# Antibody variants against a PilZ domain-containing protein

A surface that mixes greasy side chains, exposed backbone and charged groups poses a chemical problem: a binder must cover the nonpolar parts without leaving buried polar atoms unpaired. The site examined here, on a PilZ domain-containing protein from Pseudomonadaceae, presented such a mixture to an antibody Fv. All structures and outcomes were predicted from modeled interfaces, and none was measured.

Target sequence: MSFHDQQYSEKRDFMRMTMDTSARLSTGDLELDVVCRDLSNQGALVISQQPVTEGATVGLTISSPTPGLQGLQAKGDVVRCEPEDNGQFSIGLRFDSLS

Starting Fv: VH: QVQLVQSGAEVKKPGASVKVSCKAFGYTFLILYIHWVRQAPGQGLEWVGWIHIFFDKTNYAQKFQGRVTMTRDTSISTAYMELSRLRSDDTAVYYCARSGPGLDLNNVLAYWGQGTMVTVSS VL: DIQMTQSPSSVSASVGDRVTIACRASQSIDSDLNWYQQRPGKAPQLLIYAASSLQSGVPSRFSGSGSGTDFTLTINSLQPEDFATYYCQQGYSEPLTFGGGTKLEIK

Predicted structure:
Amino acid sequence: MSFHDQQYSEKRDFMRMTMDTSARLSTGDLELDVVCRDLSNQGALVISQQPVTEGATVGLTISSPTPGLQGLQAKGDVVRCEPEDNGQFSIGLRFDSLS
Amino acid sequence: QVQLVQSGAEVKKPGASVKVSCKAFGYTFLILYIHWVRQAPGQGLEWVGWIHIFFDKTNYAQKFQGRVTMTRDTSISTAYMELSRLRSDDTAVYYCARSGPGLDLNNVLAYWGQGTMVTVSS
Amino acid sequence: DIQMTQSPSSVSASVGDRVTIACRASQSIDSDLNWYQQRPGKAPQLLIYAASSLQSGVPSRFSGSGSGTDFTLTINSLQPEDFATYYCQQGYSEPLTFGGGTKLEIK
């Protein structure tokens, strides 16, 4: 887990850096359509219509917006799940692997 | 080791355009921000904007909106900044810089290219 | 836009001195304040991020402190290689903005 990802939800940067790319989040038997708002080598910030348990092991699949460029597959854990004012959930992910 | 290598110095006339390249080594180029910062001779640092390599999304300082275009070519790990309708006060060293590796480090300029001098003169 | 004010604009000091450089933001930037060193003719290099976190490879004589609007960079036991210009930069909101710089000269 990245030391800096544990601090991410307390920073104003989330509100300024919206990417809004569609992605799929998988955990156990559940598959969710989510919106990826930010992405790094070490983690991602996604927005979901429903919560996911903190600590859950997850997979994230993101299609490339660029023709010919392969999308990304990541595996990791939920490190934060916080409700938003609009009924959605802000979910912080820490990656164990990224391909 | 992380390294950003920029294209060489340019001399341009007013009204022309310049395109500066920034080739990345020593890390996965795809999932990060590349910022561009310029420094006029004897002056401080001025942020031009950023590009997120994977999303191909950009954000430019208002001063440059309409004159700057940031792009990338992921097949050769290279980012570009093009500045058009050049004028003499665009004379500066232009730096590319890579963001830090975590989401909370997007606006930290962790590694810098060597700089590209762009001189605009008649 | 967030204005960053550095002081002093220059300082002369001797090897071994303790030097402090101040940076003030026109509004709270929490701890999103970074410090850079630029030696003559070279690109800037990151020293400190998030107000107080030391970048890898940076000597421990450098330290940063502050939050909100007031920040300091401290160099303990100044060395000859520390002769450079220092810039603060806020990463709280875009556009990213820098202080005007502080030139550190060795007596």

H: and L: mark the antibody's heavy and light chains, and unprefixed residues belong to the target. Numbering is sequential along each chain. Each variant was made from the baseline, the best design up to that point, and compared with it.

## The heavy-chain loops

H:H52->A + H:F55->P altered CDR-H2, where the histidine touched M19 and hydrogen-bonded to the L39 backbone, and the phenylalanine lay against M19, T21 and L39. The prediction was a probable impairment, and the starting design remained the baseline. No reliable binding geometry emerged. Removing both rings plausibly stripped away packing, and proline may also have distorted the loop.

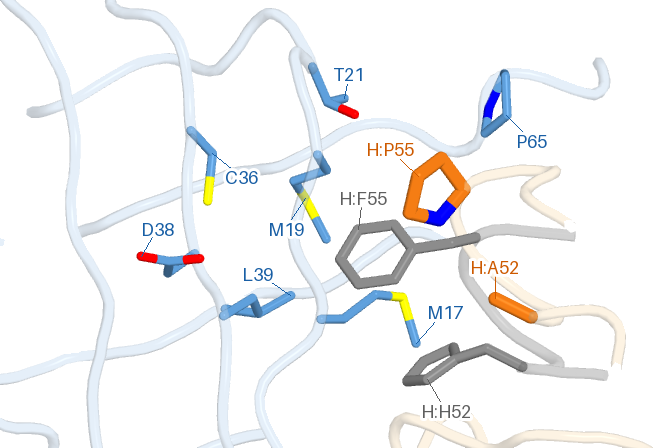
H:H52->A + H:F55->P near M19, T21 and L39, with old side chains gray, new ones orange and target residues blue. These views use one predicted model apiece and draw its polar contacts as dashes; some don't hold up in repeat predictions, and the text doesn't count them.

H:L32->F changed a CDR-H1 residue that had no consistent target contact. With this mutation, predicted binding appeared enhanced, and the variant became the baseline. The ring rested on loop residue N41, and the CDR-H3 backbone gained hydrogen bonds to S40, N41 and Q42, although H:I31 lost some packing. The larger side chain may have helped seat both antibody loops around N41.

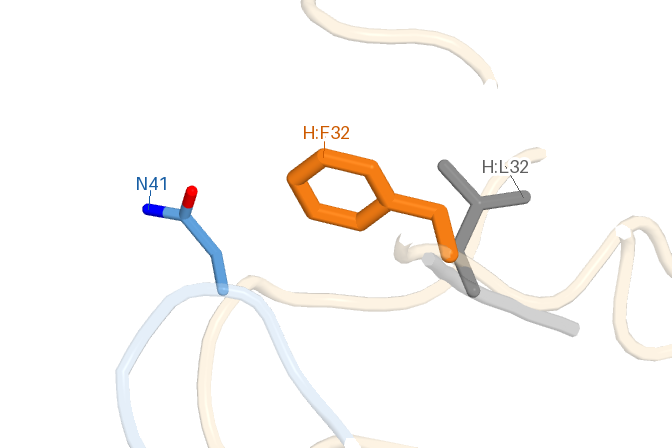
H:L32->F beside target residue N41.

H:I31->Y + H:D56->L + H:L105->D replaced an isoleucine touching N41 and L98, an aspartate grazing T66 and a leucine without a regular partner. The combination seemed to hurt predicted binding severely and was dropped. The variant could not be placed with confidence. Tyrosine may have been too bulky beside N41, but its effect was not isolated.

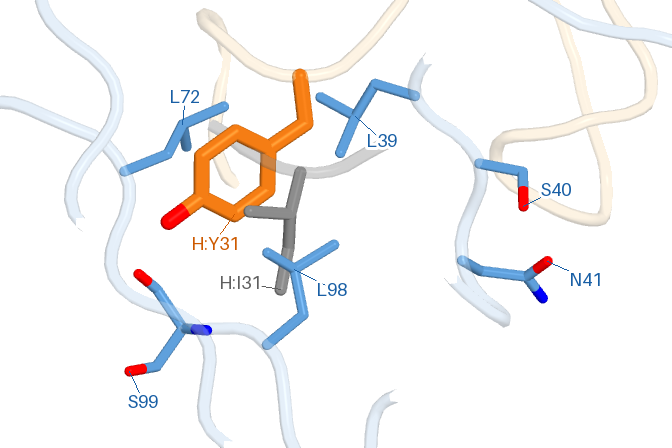
H:I31->Y near L39, N41, L72 and L98.

H:P101->R + H:L105->K added positive charges to CDR-H3. The proline had touched Q42 and made backbone hydrogen bonds with S40, N41 and Q42, while the leucine had no lasting contact. A large impairment was predicted, and the baseline stood. The model gave no dependable complex, perhaps because the loop lost its shape or the charges were poorly accommodated.

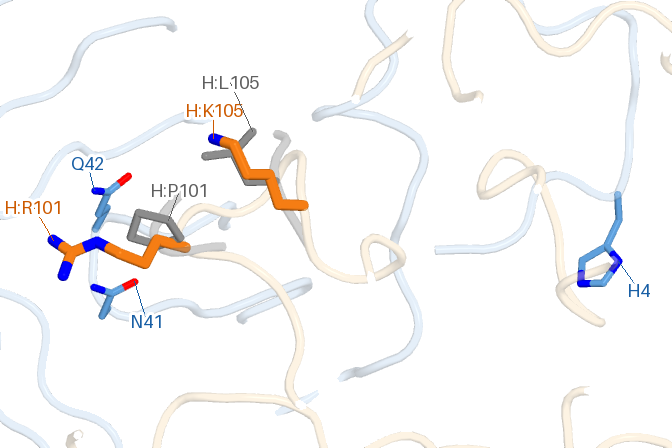
H:P101->R + H:L105->K near target residues H4, N41 and Q42.

H:F54->Y + L:E94->D modified a ring nestled against I62 through P65, G71 and L72, and shortened an acid that grazed R16. Modeled binding appeared diminished, so neither mutation was kept. The tyrosine hydrogen-bonded to the I62 and L72 backbones but packed against less of the loop, and H:T74 lost L69. The aspartate still grazed R16. The new bonds may not have repaid the cost of burying a hydroxyl.

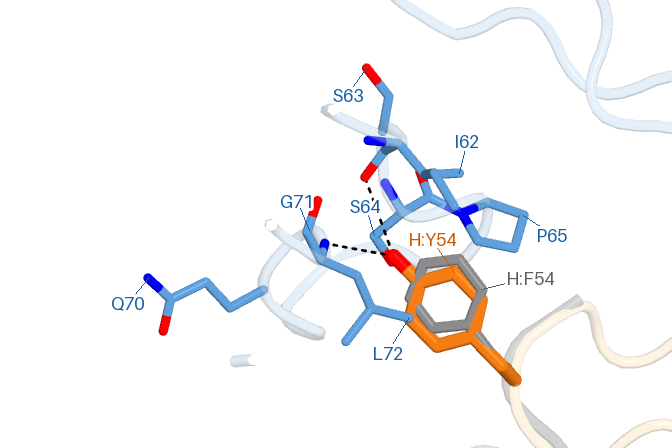
H:F54->Y beside I62, P65 and L72.

## CDR-H3 and the light-chain edge

H:D104->T + L:D32->W removed two acids, the first brushing target residues H4 and R12, the second salt-bridged to R12. The pair seemed not to matter for predicted binding and was not retained. Tryptophan lay against R12, and the threonine backbone hydrogen-bonded to it. H:P101 lost its hydrogen bonds while H:G102 gained one to N41, so gains and losses may have canceled.

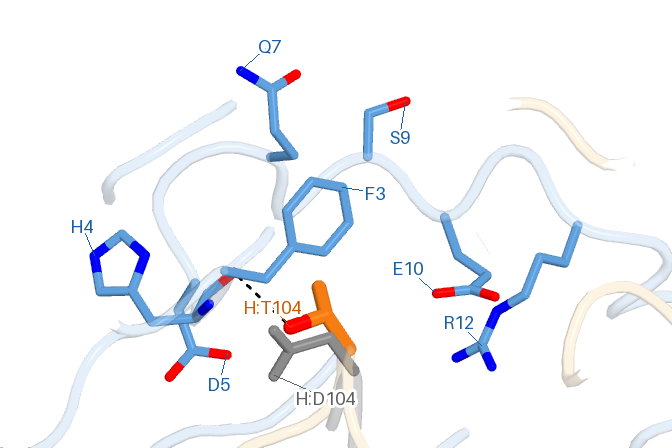
H:D104->T near target residues H4, Q7 and R12.

L:S31->D placed an acid at a CDR-L1 position with no stable target contact. The computed result was a probable wash, leaving the baseline unchanged. The aspartate also found no partner. The neighboring salt bridge from L:D30 to K11 disappeared, which suggested that it contributed little.

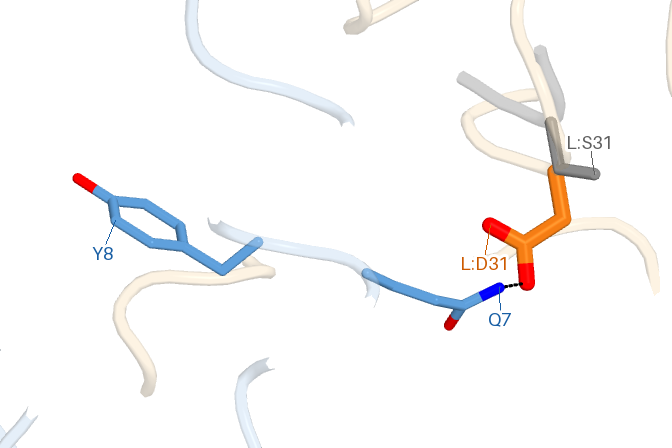
L:S31->D near Q7 and Y8.

H:N106->E replaced an amide that hydrogen-bonded to strand residue D38. In its presence, predicted binding appeared diminished, and asparagine was kept. The glutamate only brushed M15, the antibody shifted, and the contacts of H:L103 with L45 and L:D30 with K11 were lost. A carboxylate cannot donate the original hydrogen bond and was probably repelled by D38.

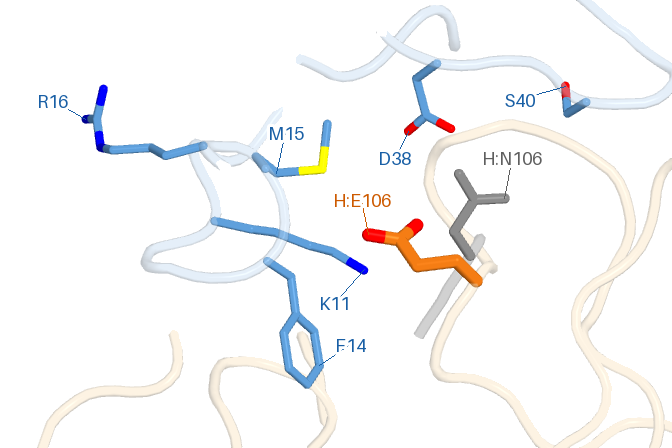
H:N106->E near M15, R16 and D38.

H:P101->Y + H:G102->L enlarged both the proline bonded to S40 through Q42 and a glycine lightly touching S40 and Q42. This seemed to hurt modeled binding, and the variant was set aside. Both new side chains reached Q42, and tyrosine also met N41, but the backbone hydrogen bonds vanished, as did outlying contacts with L69 and K11. Added bulk apparently could not replace a well-shaped turn.

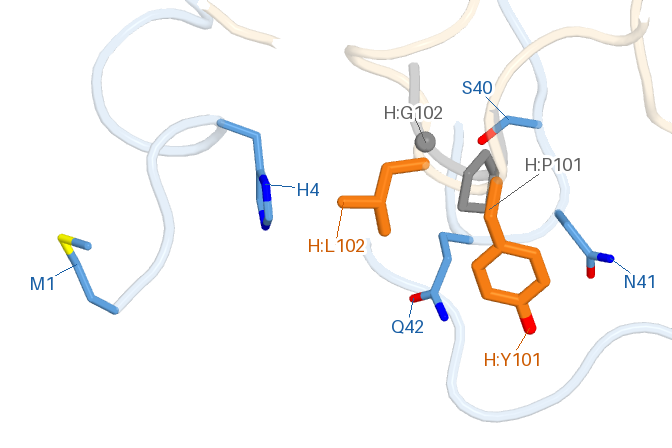
H:P101->Y + H:G102->L beside S40, N41 and Q42.

## The strand face and its flanking loops

H:F32->L + H:Y33->R + H:G102->A changed the ring on N41, a tyrosine that touched M19 and hydrogen-bonded to D38, and the glycine skimming S40 and Q42. The prediction was a probable impairment, and the baseline held. Leucine still touched N41, arginine formed a salt bridge with D38, and alanine remained marginal. Nearby packing rearranged, with M17 gained and C36 and L69 released. Undoing the earlier phenylalanine mutation likely explained part of the decline.

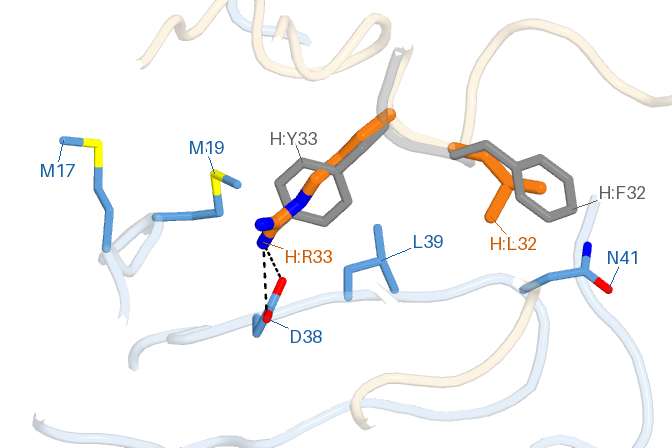
H:F32->L + H:Y33->R near M19, D38 and N41.

H:L30->I + H:F54->T + L:D32->I altered a contact with L69, the ring lying between I62 and L72, and the salt bridge to R12. Predicted binding appeared greatly diminished, and the variant was discarded. Its placement was too uncertain to assign contacts. Threonine probably could not fill the ring's space, though the other mutations may have contributed.

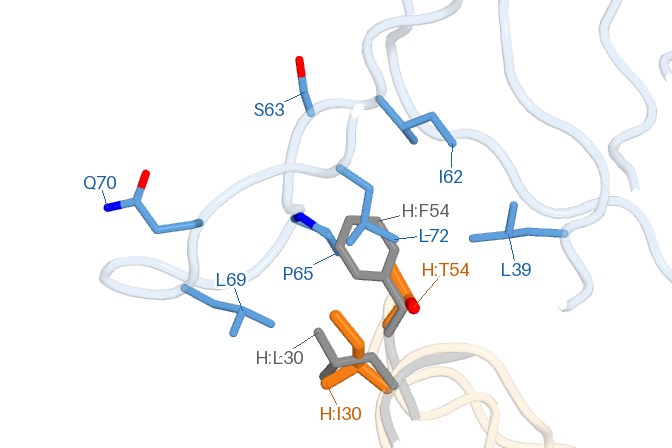
H:L30->I + H:F54->T, overlaid on the baseline pose, near I62, P65, L69 and L72.

H:P101->T changed only the proline that engaged S40, N41 and Q42. It seemed to hurt computed binding, so proline stayed. Threonine kept the Q42 packing but none of the backbone hydrogen bonds. Proline's ring likely held the loop in a suitable conformation, a reading consistent with the arginine and tyrosine variants at this position.

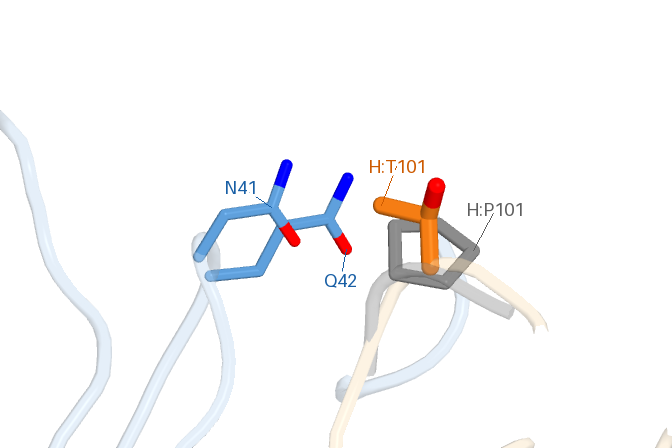
H:P101->T beside N41 and Q42.

H:W50->S + L:D30->W removed an indole resting on M19 and an acid paired with K11. The model indicated a probable impairment, and neither was carried forward. Serine made no persistent contact, and the new tryptophan merely skimmed Q7 and E10. Despite new packing on Y8 and K11 elsewhere, H:Y33 lost M19 and H:P101 lost bonds to S40 and N41. Uncovering M19 seemed the likelier cause, since the K11 bridge had earlier appeared dispensable.

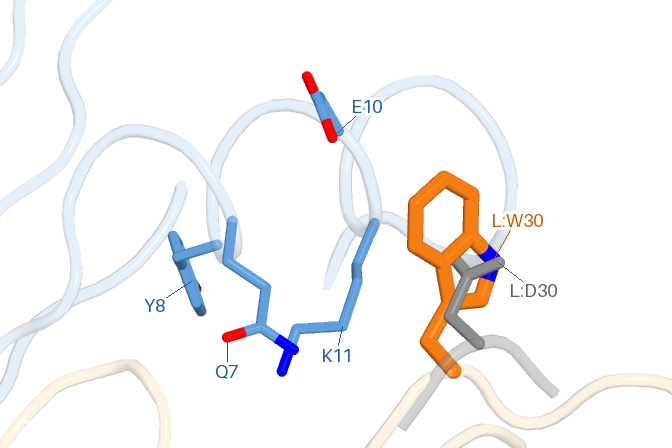
L:D30->W near Q7, Y8, E10 and K11.

H:F55->W + H:L103->T + L:S31->M changed a ring on M19, T21, C36 and L39, a leucine spanning D38 through S40 and G43 through L45, and an unengaged serine. Modeled binding appeared sharply diminished, and the baseline was retained. No trustworthy arrangement was found. A small polar residue may have left the leucine's patch unfilled, or tryptophan may have crowded the strands.

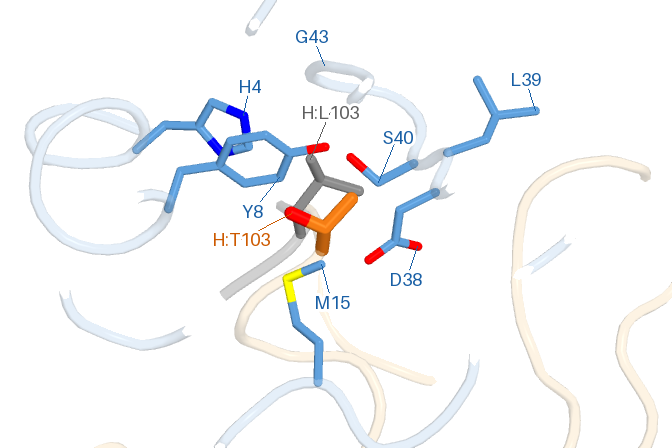
H:L103->T near D38, L39, S40 and G43.

## CDR-H1, CDR-H3 and their neighbors

H:T28->N + H:G102->S replaced a threonine without a steady partner and the glycine at the edge of S40 and Q42. The pair seemed to help predicted binding and became the baseline. Serine packed against Q42, while asparagine remained unengaged. A small side chain may have added contact without disturbing the turn, although neither mutation was tested alone.

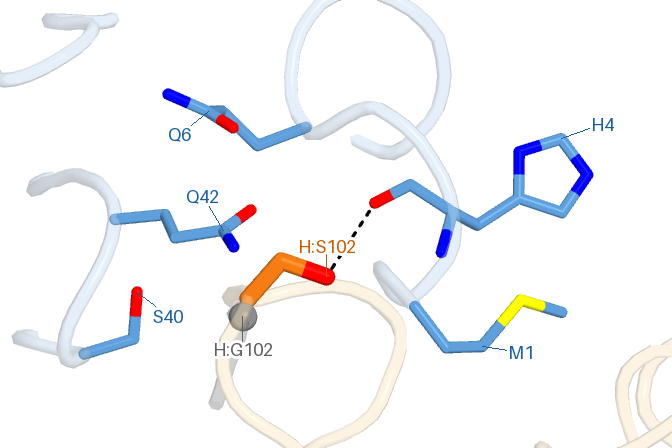
H:G102->S beside S40 and Q42.

H:Y33->M + H:F55->Y + H:K57->P altered residues that all touched M19. H:Y33 also bonded to D38, and H:F55 covered T21, C36 and L39. A severe impairment was predicted, and the variant was not kept. Its contacts could not be modeled reliably. Loss of the D38 bond, a buried hydroxyl and a proline-strained CDR-H2 were all possible causes.

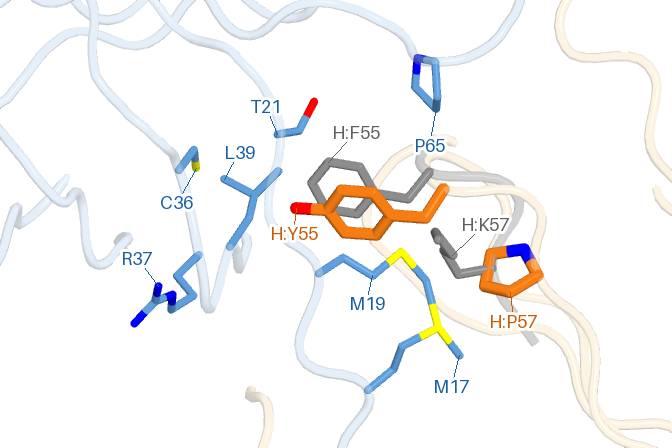
H:F55->Y + H:K57->P near M19, T21, C36 and L39.

H:I31->V + L:Y49->N + L:S93->P trimmed an isoleucine on L39, N41 and L98 and changed framework and CDR-L3 residues that lacked consistent target contacts. Predicted binding appeared greatly enhanced, and all three entered the baseline. Valine kept those contacts and added S40 packing and a backbone-to-backbone hydrogen bond with N41. Its smaller size may have let CDR-H1 approach more closely. The light-chain residues stayed unengaged, but indirect contributions could not be excluded.

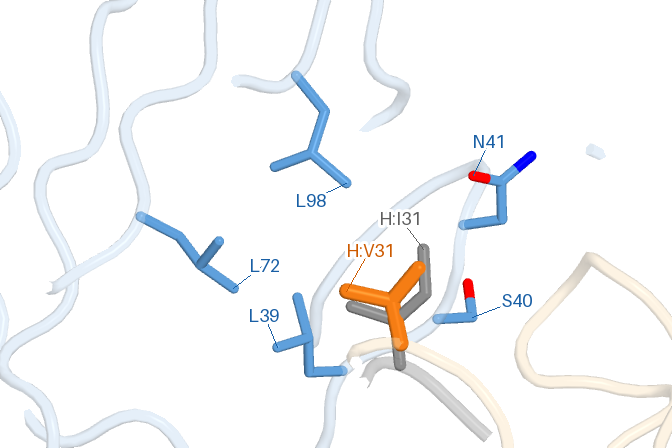
H:I31->V among L39, S40, N41 and L98.

H:L103->I moved the branch point of the residue that covered D38 through S40 and G43 through L45 and bonded to S40 through its backbone. This seemed not to matter for predicted binding, and leucine was kept. Isoleucine preserved these contacts except L45, while H:S102 lost its Q42 packing. Similar nonpolar bulk apparently sufficed.

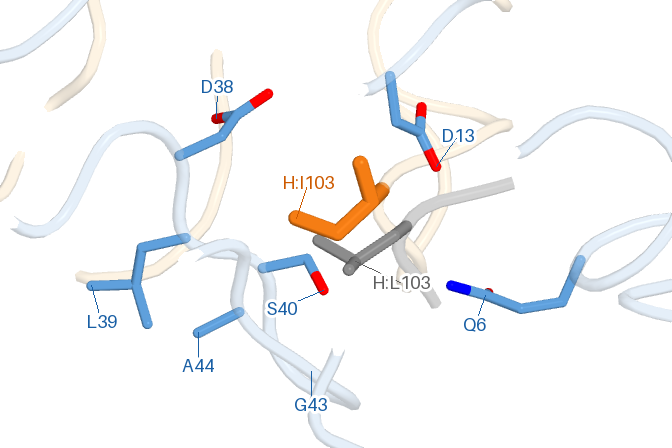
H:L103->I beside D38, L39, G43 and A44.

## The whole interface

The best design carried H:T28->N + H:I31->V + H:L32->F + H:G102->S + L:Y49->N + L:S93->P. Its interface was modeled with confidence, and its predicted binding was far better than that of the start.

Final Fv: VH: QVQLVQSGAEVKKPGASVKVSCKAFGYNFLVFYIHWVRQAPGQGLEWVGWIHIFFDKTNYAQKFQGRVTMTRDTSISTAYMELSRLRSDDTAVYYCARSGPSLDLNNVLAYWGQGTMVTVSS VL: DIQMTQSPSSVSASVGDRVTIACRASQSIDSDLNWYQQRPGKAPQLLINAASSLQSGVPSRFSGSGSGTDFTLTINSLQPEDFATYYCQQGYPEPLTFGGGTKLEIK

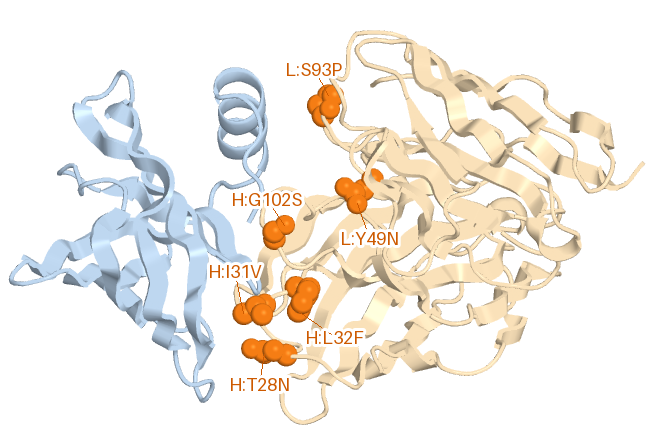
The final complex, with the target pale blue, the antibody pale orange and side chains differing from the start as orange spheres.

The predictions favored a close fit around target residues D38 through L45. That meant a compact hydrophobic residue at H:31, an aromatic ring at H:32, proline at H:101, a small residue such as serine at H:102, leucine or isoleucine at H:103, and a neutral hydrogen-bond donor facing D38 at H:106. Evidence from combined mutations also favored keeping phenylalanines at H:54 and H:55, against the I62 to L72 stretch and the M19 patch, together with H:Y33, H:W50 and H:H52. The light chain met the helical residues K11, R12, M15 and R16, where the salt bridges to K11 and R12 appeared less important.

The predictions disfavored an acid facing D38 and any tested replacement of H:P101. With less certainty about individual causes, they also disfavored bulk at H:31 or H:102, hydroxyl-bearing residues at H:54, H:55 or H:103, and new prolines in CDR-H2.